# Nanobody swaps against ribosome hibernation promoting factor

The target is ribosome hibernation promoting factor from Phycisphaerales.

Target sequence: MQIQVNPGDVDHSDAIETFVEEQVTHALRHHAEQVTRVEVHLRDMNGPKSGKDKRCMIEVRLAGHDPIAVEEDATSLYDAITKAAGKLQRAVQRKIERHEAHKSTP

Starting nanobody, numbered sequentially: EVQLVESGGGLVQPGGSLRLSCAASGYTGTFDMEGWYRQAPGKGREFVAAIIDDGSTYYADSVKGRFTISRDNSKNTVYLQMNSLRAEDTAVYYCAAVIIGDTITDYWGQGTQVTVSS

Structure prediction before any mutation:
Amino acid sequence: MQIQVNPGDVDHSDAIETFVEEQVTHALRHHAEQVTRVEVHLRDMNGPKSGKDKRCMIEVRLAGHDPIAVEEDATSLYDAITKAAGKLQRAVQRKIERHEAHKSTP
Amino acid sequence: EVQLVESGGGLVQPGGSLRLSCAASGYTGTFDMEGWYRQAPGKGREFVAAIIDDGSTYYADSVKGRFTISRDNSKNTVYLQMNSLRAEDTAVYYCAAVIIGDTITDYWGQGTQVTVSS
């Protein structure tokens, strides 16, 4: 599974990138063989001093399925990443379960 | 100049405990994130735990329930309490701190060896 982290308007950080890789790898652990590419986009939006000004968007390409994209906003990059990874896990699981259900219906 | 100095590593038996410390100097502000990363021989560096400026904590799945990160702002020190240690926890543990301003700057310590061996 190859994960590409695109920091967007957020500068490169080995610490943040390593955290992203852990969160995405964990989120996709049950479907890793079906994942062909993951792209993560981080953005520091024109941040209000107390608002959700950090965004994490994750796009996953699965073999035999349309791509899945999720995003989350939060007050910290770590929280945005964690929430986006959780959302990704649920979205991937749901897409694969729907595909398996269609295969069992002639 | 910001410096991070880890301590507390060592040799421990499986099921044992260690407490790592990361003392920061050369910075009078608050880091946006402080955390622990580790690297086993022949492997890439991996995330272990982080604490951000509002006190929220994050853990790698492999250490949840066993490791606890905490911070003592009066000492400018971050701790990693490692319980129920396993052989796969053997690694060099690195402290990291991140400042997010107009740019993002990472600071890293030199690492402390943790070896879990019977």

All structures and effects on binding described here are computed, not measured.

## Y58D+T103Q

Q: The binder's Y58, in CDR2, rests against target F19, Y78 and T82, while its T103, in CDR3, meets target D11. What does Y58D+T103Q do?

A: Computed binding goes down, so the starting design remains the baseline. D58 still touches F19 and hydrogen-bonds to target Q23, but loses Y78 and T82 and sits near the negative E22. Q103 only grazes D11. Putting an acid in place of a ring on this largely hydrophobic patch is a likely cost, though the swaps are not separated.

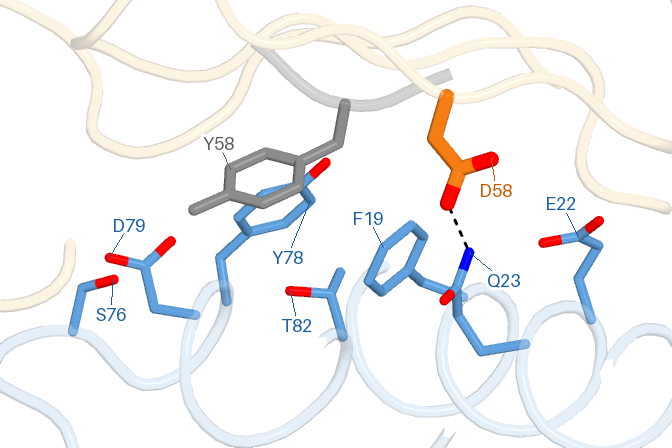
Y58D near target F19, E22, Y78 and T82, with the old side chain gray, the new one orange and target residues blue. In every panel, a dashed line is a polar contact in that particular model; the discussion ignores those that don't recur across predictions.

## M33F+I52F+Y58G+D106I

Q: Binder M33 (CDR1), I52 (CDR2) and Y58 all touch target Y78. Binder D106 (CDR3) hydrogen-bonds to target S13 and the backbone of D14 and A15. How does M33F+I52F+Y58G+D106I fare?

A: Predicted affinity falls sharply, and no reliable binding arrangement emerges. Glycine removes the ring at 58, and isoleucine cannot make aspartate's side-chain hydrogen bonds. Either could matter, as could crowding from two new phenylalanines.

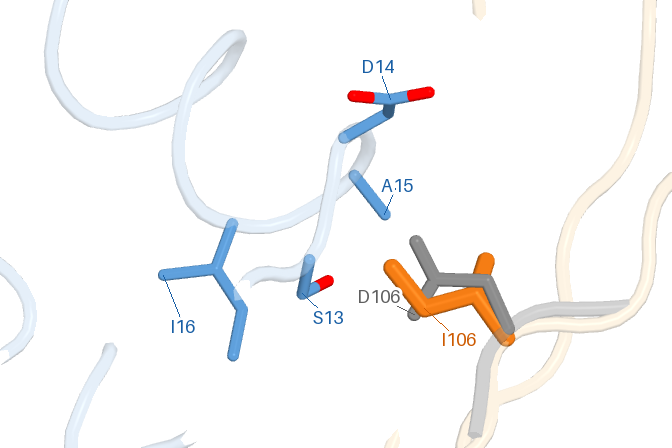
D106I beside target S13, D14, A15 and I16, with the variant laid onto the earlier design's pose.

## D32E+S56T

Q: Neither binder D32 (CDR1) nor S56 (CDR2) holds a steady contact with the target. Does D32E+S56T make a difference?

A: The pair is predicted to be advantageous and becomes the baseline. E32 brushes target S76 and L77, while T56 stays clear. Glutamate's extra reach may help, but such light contact explains little.

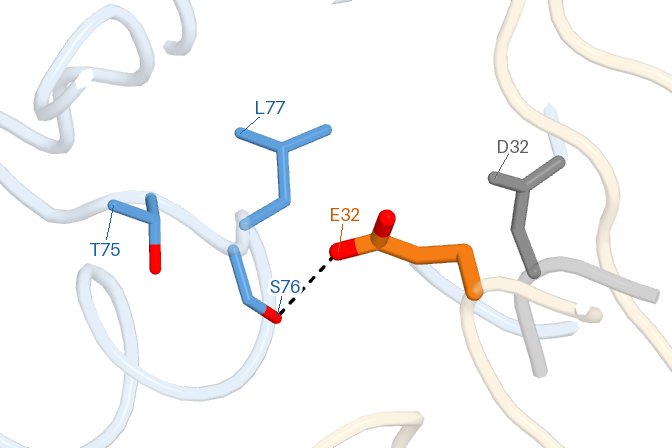
D32E beside target T75, S76 and L77.

## I100L

Q: In CDR3, binder I100 lightly touches target D44, K54 and L77. What comes of I100L?

A: Predicted affinity rises, and L100 is carried forward. It grazes K54 and L77 and no longer reaches D44. Leucine branches farther from the backbone and may suit the loop better, though the contacts do not account for the gain.

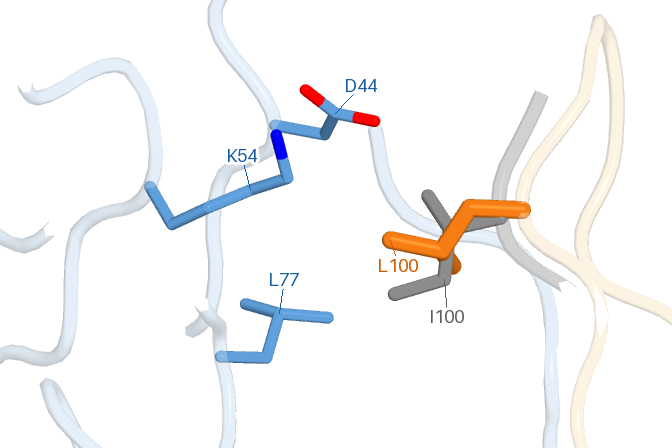
I100L with target D44, K54 and L77.

## V98I+D106P

Q: Binder V98, in CDR3, skims target A15, I16 and Y78, while D106 bonds to S13, D14 and A15. What happens with V98I+D106P?

A: The variant is predicted to be severely damaging, and the complex cannot be modelled with confidence. Proline has no polar side chain and restricts the backbone, which may disrupt the contact at S13. The larger I98 could also contribute.

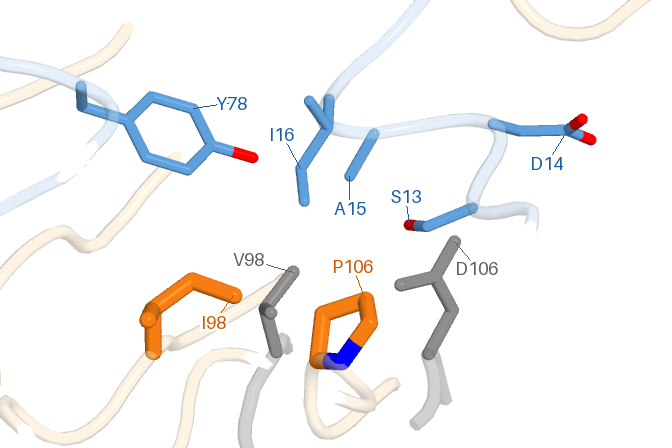
D106P and V98I near target S13, D14, A15, I16 and Y78.

## V98F+D106S

Q: The same two binder residues face the start of the target helix around A15. Does V98F+D106S suit that surface?

A: Computed binding goes far down, leaving no trustworthy placement. Serine can hydrogen-bond but is shorter than aspartate and uncharged, and phenylalanine may be too bulky at 98.

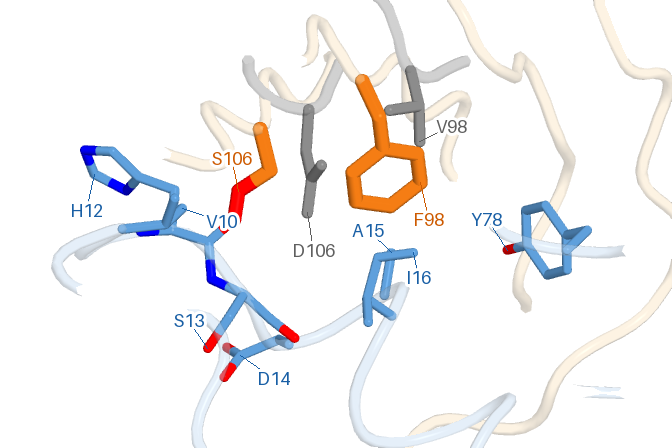
D106S and V98F with target S13, D14, A15, I16 and Y78.

## Y58D+T103S+I104Q+D106E

Q: Binder Y58 covers its patch and now also bonds to the backbone of target D79. In CDR3, T103 meets target D11, I104 lies against V10 and I16, and D106 holds S13 to A15. What about Y58D+T103S+I104Q+D106E?

A: Predicted affinity falls steeply, and how the chains meet is uncertain. Glutamate keeps the charge at 106 but may overshoot its partners. With the ring at 58 also gone, no single swap can be blamed.

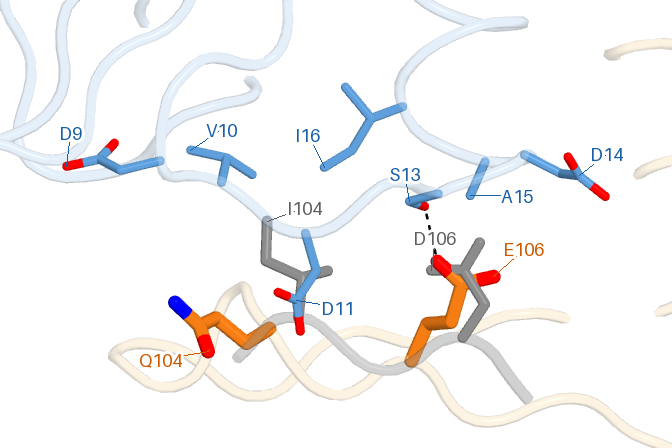
I104Q and D106E near target V10, D11, S13, D14, A15 and I16.

## E32N+M33F+T103R+I104N

Q: Binder E32 now bonds to the backbone of target L77. M33 touches Y78, T103 touches D11, and I104 touches V10 and I16. Where does E32N+M33F+T103R+I104N lead?

A: Computed binding drops a long way, and the baseline stands. N32 loses the L77 bond, F33 still meets Y78, and R103 hardly reaches D11 despite their opposite charges. N104 trades its hydrophobic contacts for hydrogen bonds to D11. The binder's framework Y37 also loses a hydrogen bond to Y78, and its F47 leaves T18, so the cost may be spread across the interface.

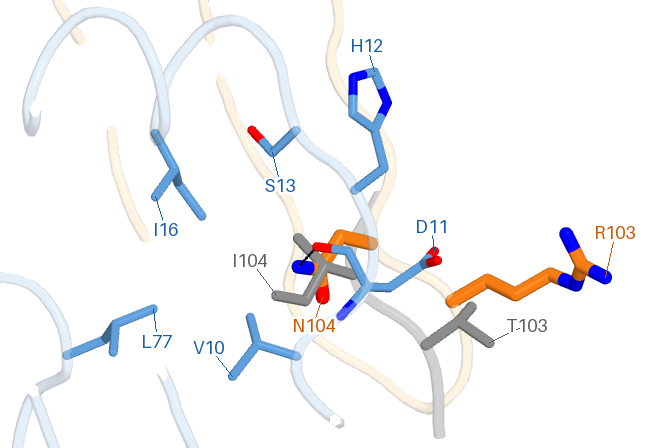
I104N and T103R near target V10, D11 and I16.

## V98I+D106S

Q: Binder V98 sits lightly on target A15, I16 and Y78, and D106 bonds to S13 and the backbone beyond it. What is expected of V98I+D106S?

A: It is predicted to be very damaging, with no dependable model of the complex. Serine at 106 has now fared badly beside both a large and a modest change at 98. That suggests losing aspartate matters, although V98 is replaced both times.

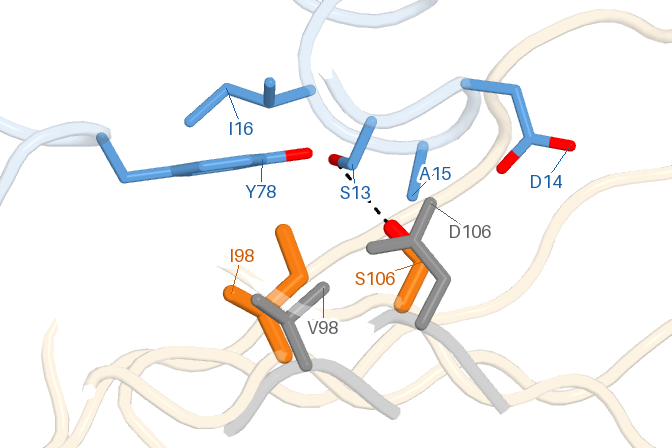
D106S and V98I beside target S13, D14, A15, I16 and Y78.

## T30S+Y58F+D102G+I104N

Q: Binder T30 (CDR1) and D102 (CDR3) have no lasting target contacts. Y58 covers F19, Y78 and T82 and bonds to D79's backbone, and I104 lies on V10 and I16. What follows from T30S+Y58F+D102G+I104N?

A: Computed binding goes up, and all four swaps join the baseline. F58 gives up the hydrogen bond but rests against F19, Y78, D79 and T82, suggesting that the ring matters more than the hydroxyl. G102 grazes D11, while S30 and N104 make no steady contact.

The binder's CDR3 contacts shift: V98 settles against I16, L100 against K54 and T105 against S13, while T103 leaves D11. Glycine's flexibility or the removal of an acid near D11 may help, but neither is tested alone.

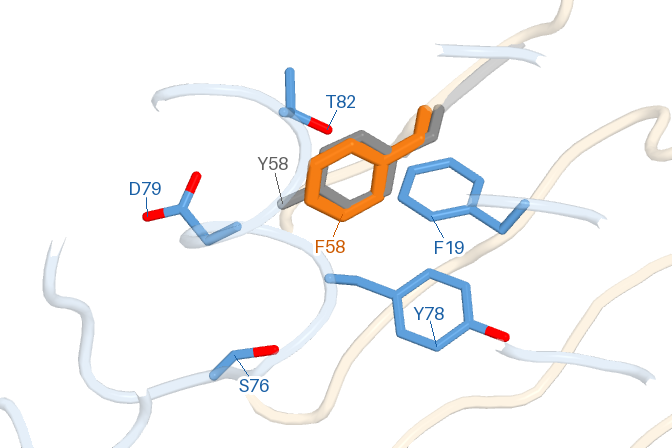
Y58F against target F19, Y78, D79 and T82.

## G102Y+D106Y

Q: Binder G102 just reaches target D11. D106 keeps its hydrogen bonds but lies close to another acid, target D14. What does G102Y+D106Y bring?

A: Predicted affinity falls heavily, and the binder finds no convincing position. Tyrosine probably cannot reproduce aspartate's compact bonding at 106, and the loop may also miss its glycine.

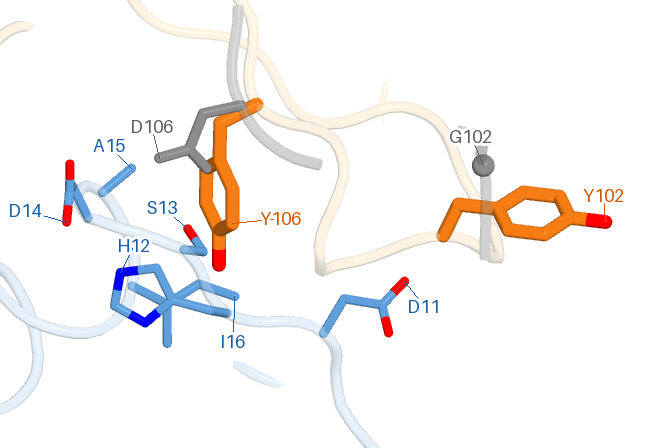
D106Y and G102Y near target D11, S13, D14 and A15, with the variant laid onto the earlier design's pose.

## D106N

Q: Binder D106 bonds to target S13 and the backbone of D14 and A15, near D14's negative charge. What if D106N alone removes its charge while keeping its shape?

A: Computed binding goes down, so aspartate stays. N106 retains those hydrogen bonds and also rests against A15, so lost contacts are not the explanation. D14 and A15 begin a helix, where exposed backbone NH groups favor a negative partner. That attraction plausibly outweighs repulsion from D14's side chain.

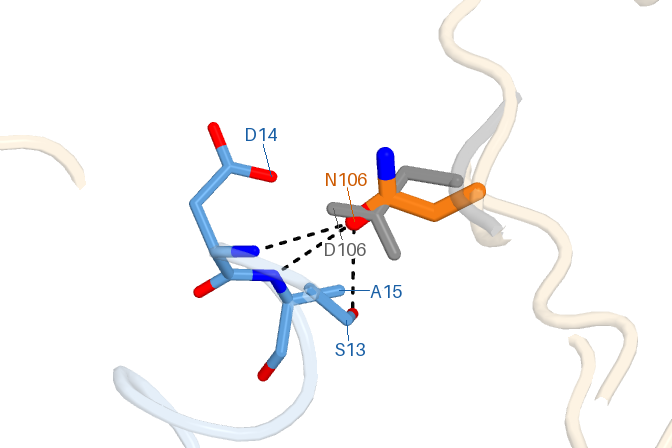
D106N with target S13, D14 and A15.

## E32Q+L100N+T105A+D106W

Q: Binder E32 bonds to target S76 and L77's backbone, L100 leans on K54, T105 meets S13, and D106 sits at the helix start. How does E32Q+L100N+T105A+D106W compare?

A: The set is predicted to be strongly damaging, and its contacts cannot be read reliably. Bulky, uncharged tryptophan at 106 is one suspect, but the other three swaps also alter residues that touch the target.

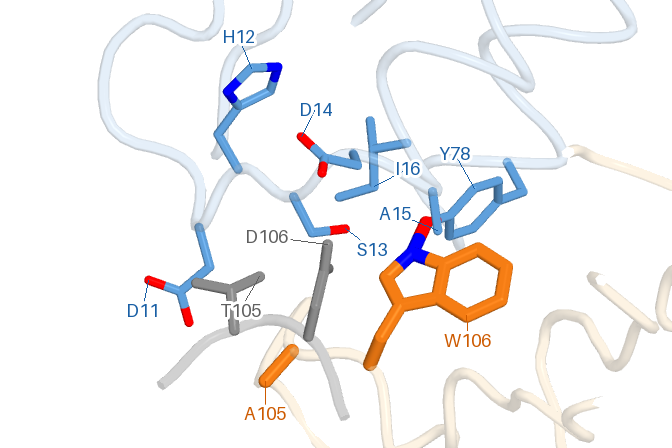
D106W and T105A near target D11, S13, D14 and A15.

## F58I+D106R

Q: Binder F58 spans target F19, Y78, D79 and T82, and D106 lies near the acidic D14. What is the effect of F58I+D106R?

A: Predicted affinity plunges, with no well-defined complex. Arginine might seem a partner for D14, but it cannot accept hydrogen bonds from backbone NH groups as aspartate does. Losing the ring at 58 may add to the cost.

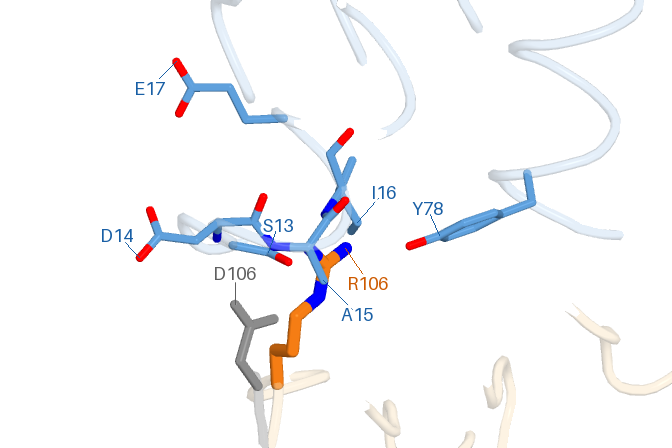
D106R near target S13, D14, A15 and E17, with the variant laid onto the earlier design's pose.

## M33L+F58V

Q: Binder M33 and F58 both lie against target Y78, with F58 also covering F19, D79 and T82. Both positions stay hydrophobic in M33L+F58V, so what happens?

A: Computed binding goes down by a wide margin. L33 still touches Y78, but V58 reaches only F19. Binder Y37 loses its hydrogen bond to Y78, and binder D61 its backbone bond to E22. Valine is probably too small to span the patch, though L33 may share the responsibility.

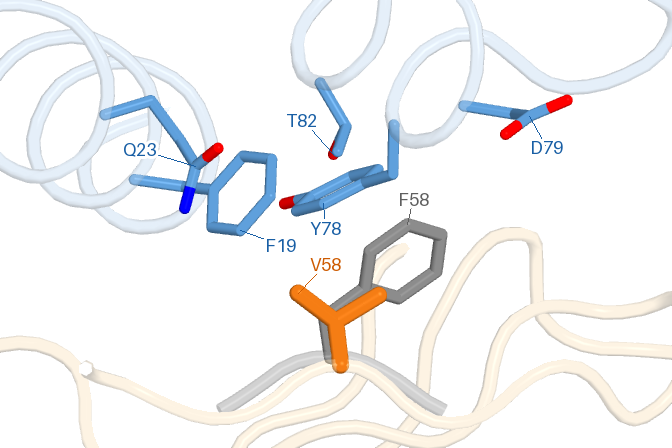
F58V beside target F19, Y78, D79 and T82.

## E32F+G102P

Q: Binder E32 bonds to target S76 and L77, and G102 brushes D11. What results from E32F+G102P?

A: Predicted affinity falls greatly, and the binder's placement is unresolved. Phenylalanine cannot make glutamate's hydrogen bonds, and proline may force CDR3 into another shape. Neither swap is kept.

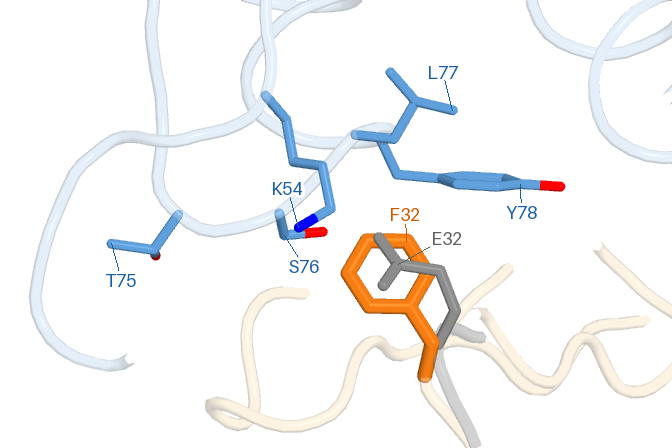
E32F near target S76, L77 and Y78, with the variant laid onto the earlier design's pose.

## What this target wants

The best design carries T30S+D32E+S56T+Y58F+I100L+D102G+I104N. Its interface is modelled with confidence, and its predicted binding is far better than the starting design's.

Final sequence: EVQLVESGGGLVQPGGSLRLSCAASGYTGSFEMEGWYRQAPGKGREFVAAIIDDGTTFYADSVKGRFTISRDNSKNTVYLQMNSLRAEDTAVYYCAAVILGGTNTDYWGQGTQVTVSS

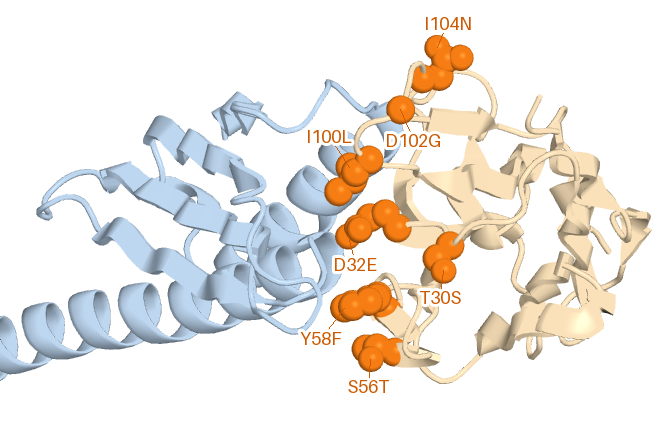
The final complex, with the target pale blue, the binder pale orange and side chains that differ from the start as orange spheres.

The predictions favor aspartate at binder 106, facing target S13 and the helix start at D14 and A15. Every variant replacing it fares worse, although only asparagine is tested alone. They also favor an aromatic ring at binder 58, across target F19, Y78 and T82, with M33 beside Y78.

At the edges, they favor leucine at binder 100 near target K54 and, less certainly, glutamate at 32 for S76 and L77, valine at 98 against I16, and glycine at 102. The binder's framework Y37, F47, A60, D61 and W108 line the target helix from D14 to H26, but are never varied.

The predictions argue against neutral, positive or longer side chains at 106 and against small or acidic ones at 58, even where a nearby target charge or a new hydrogen bond makes the swap look attractive.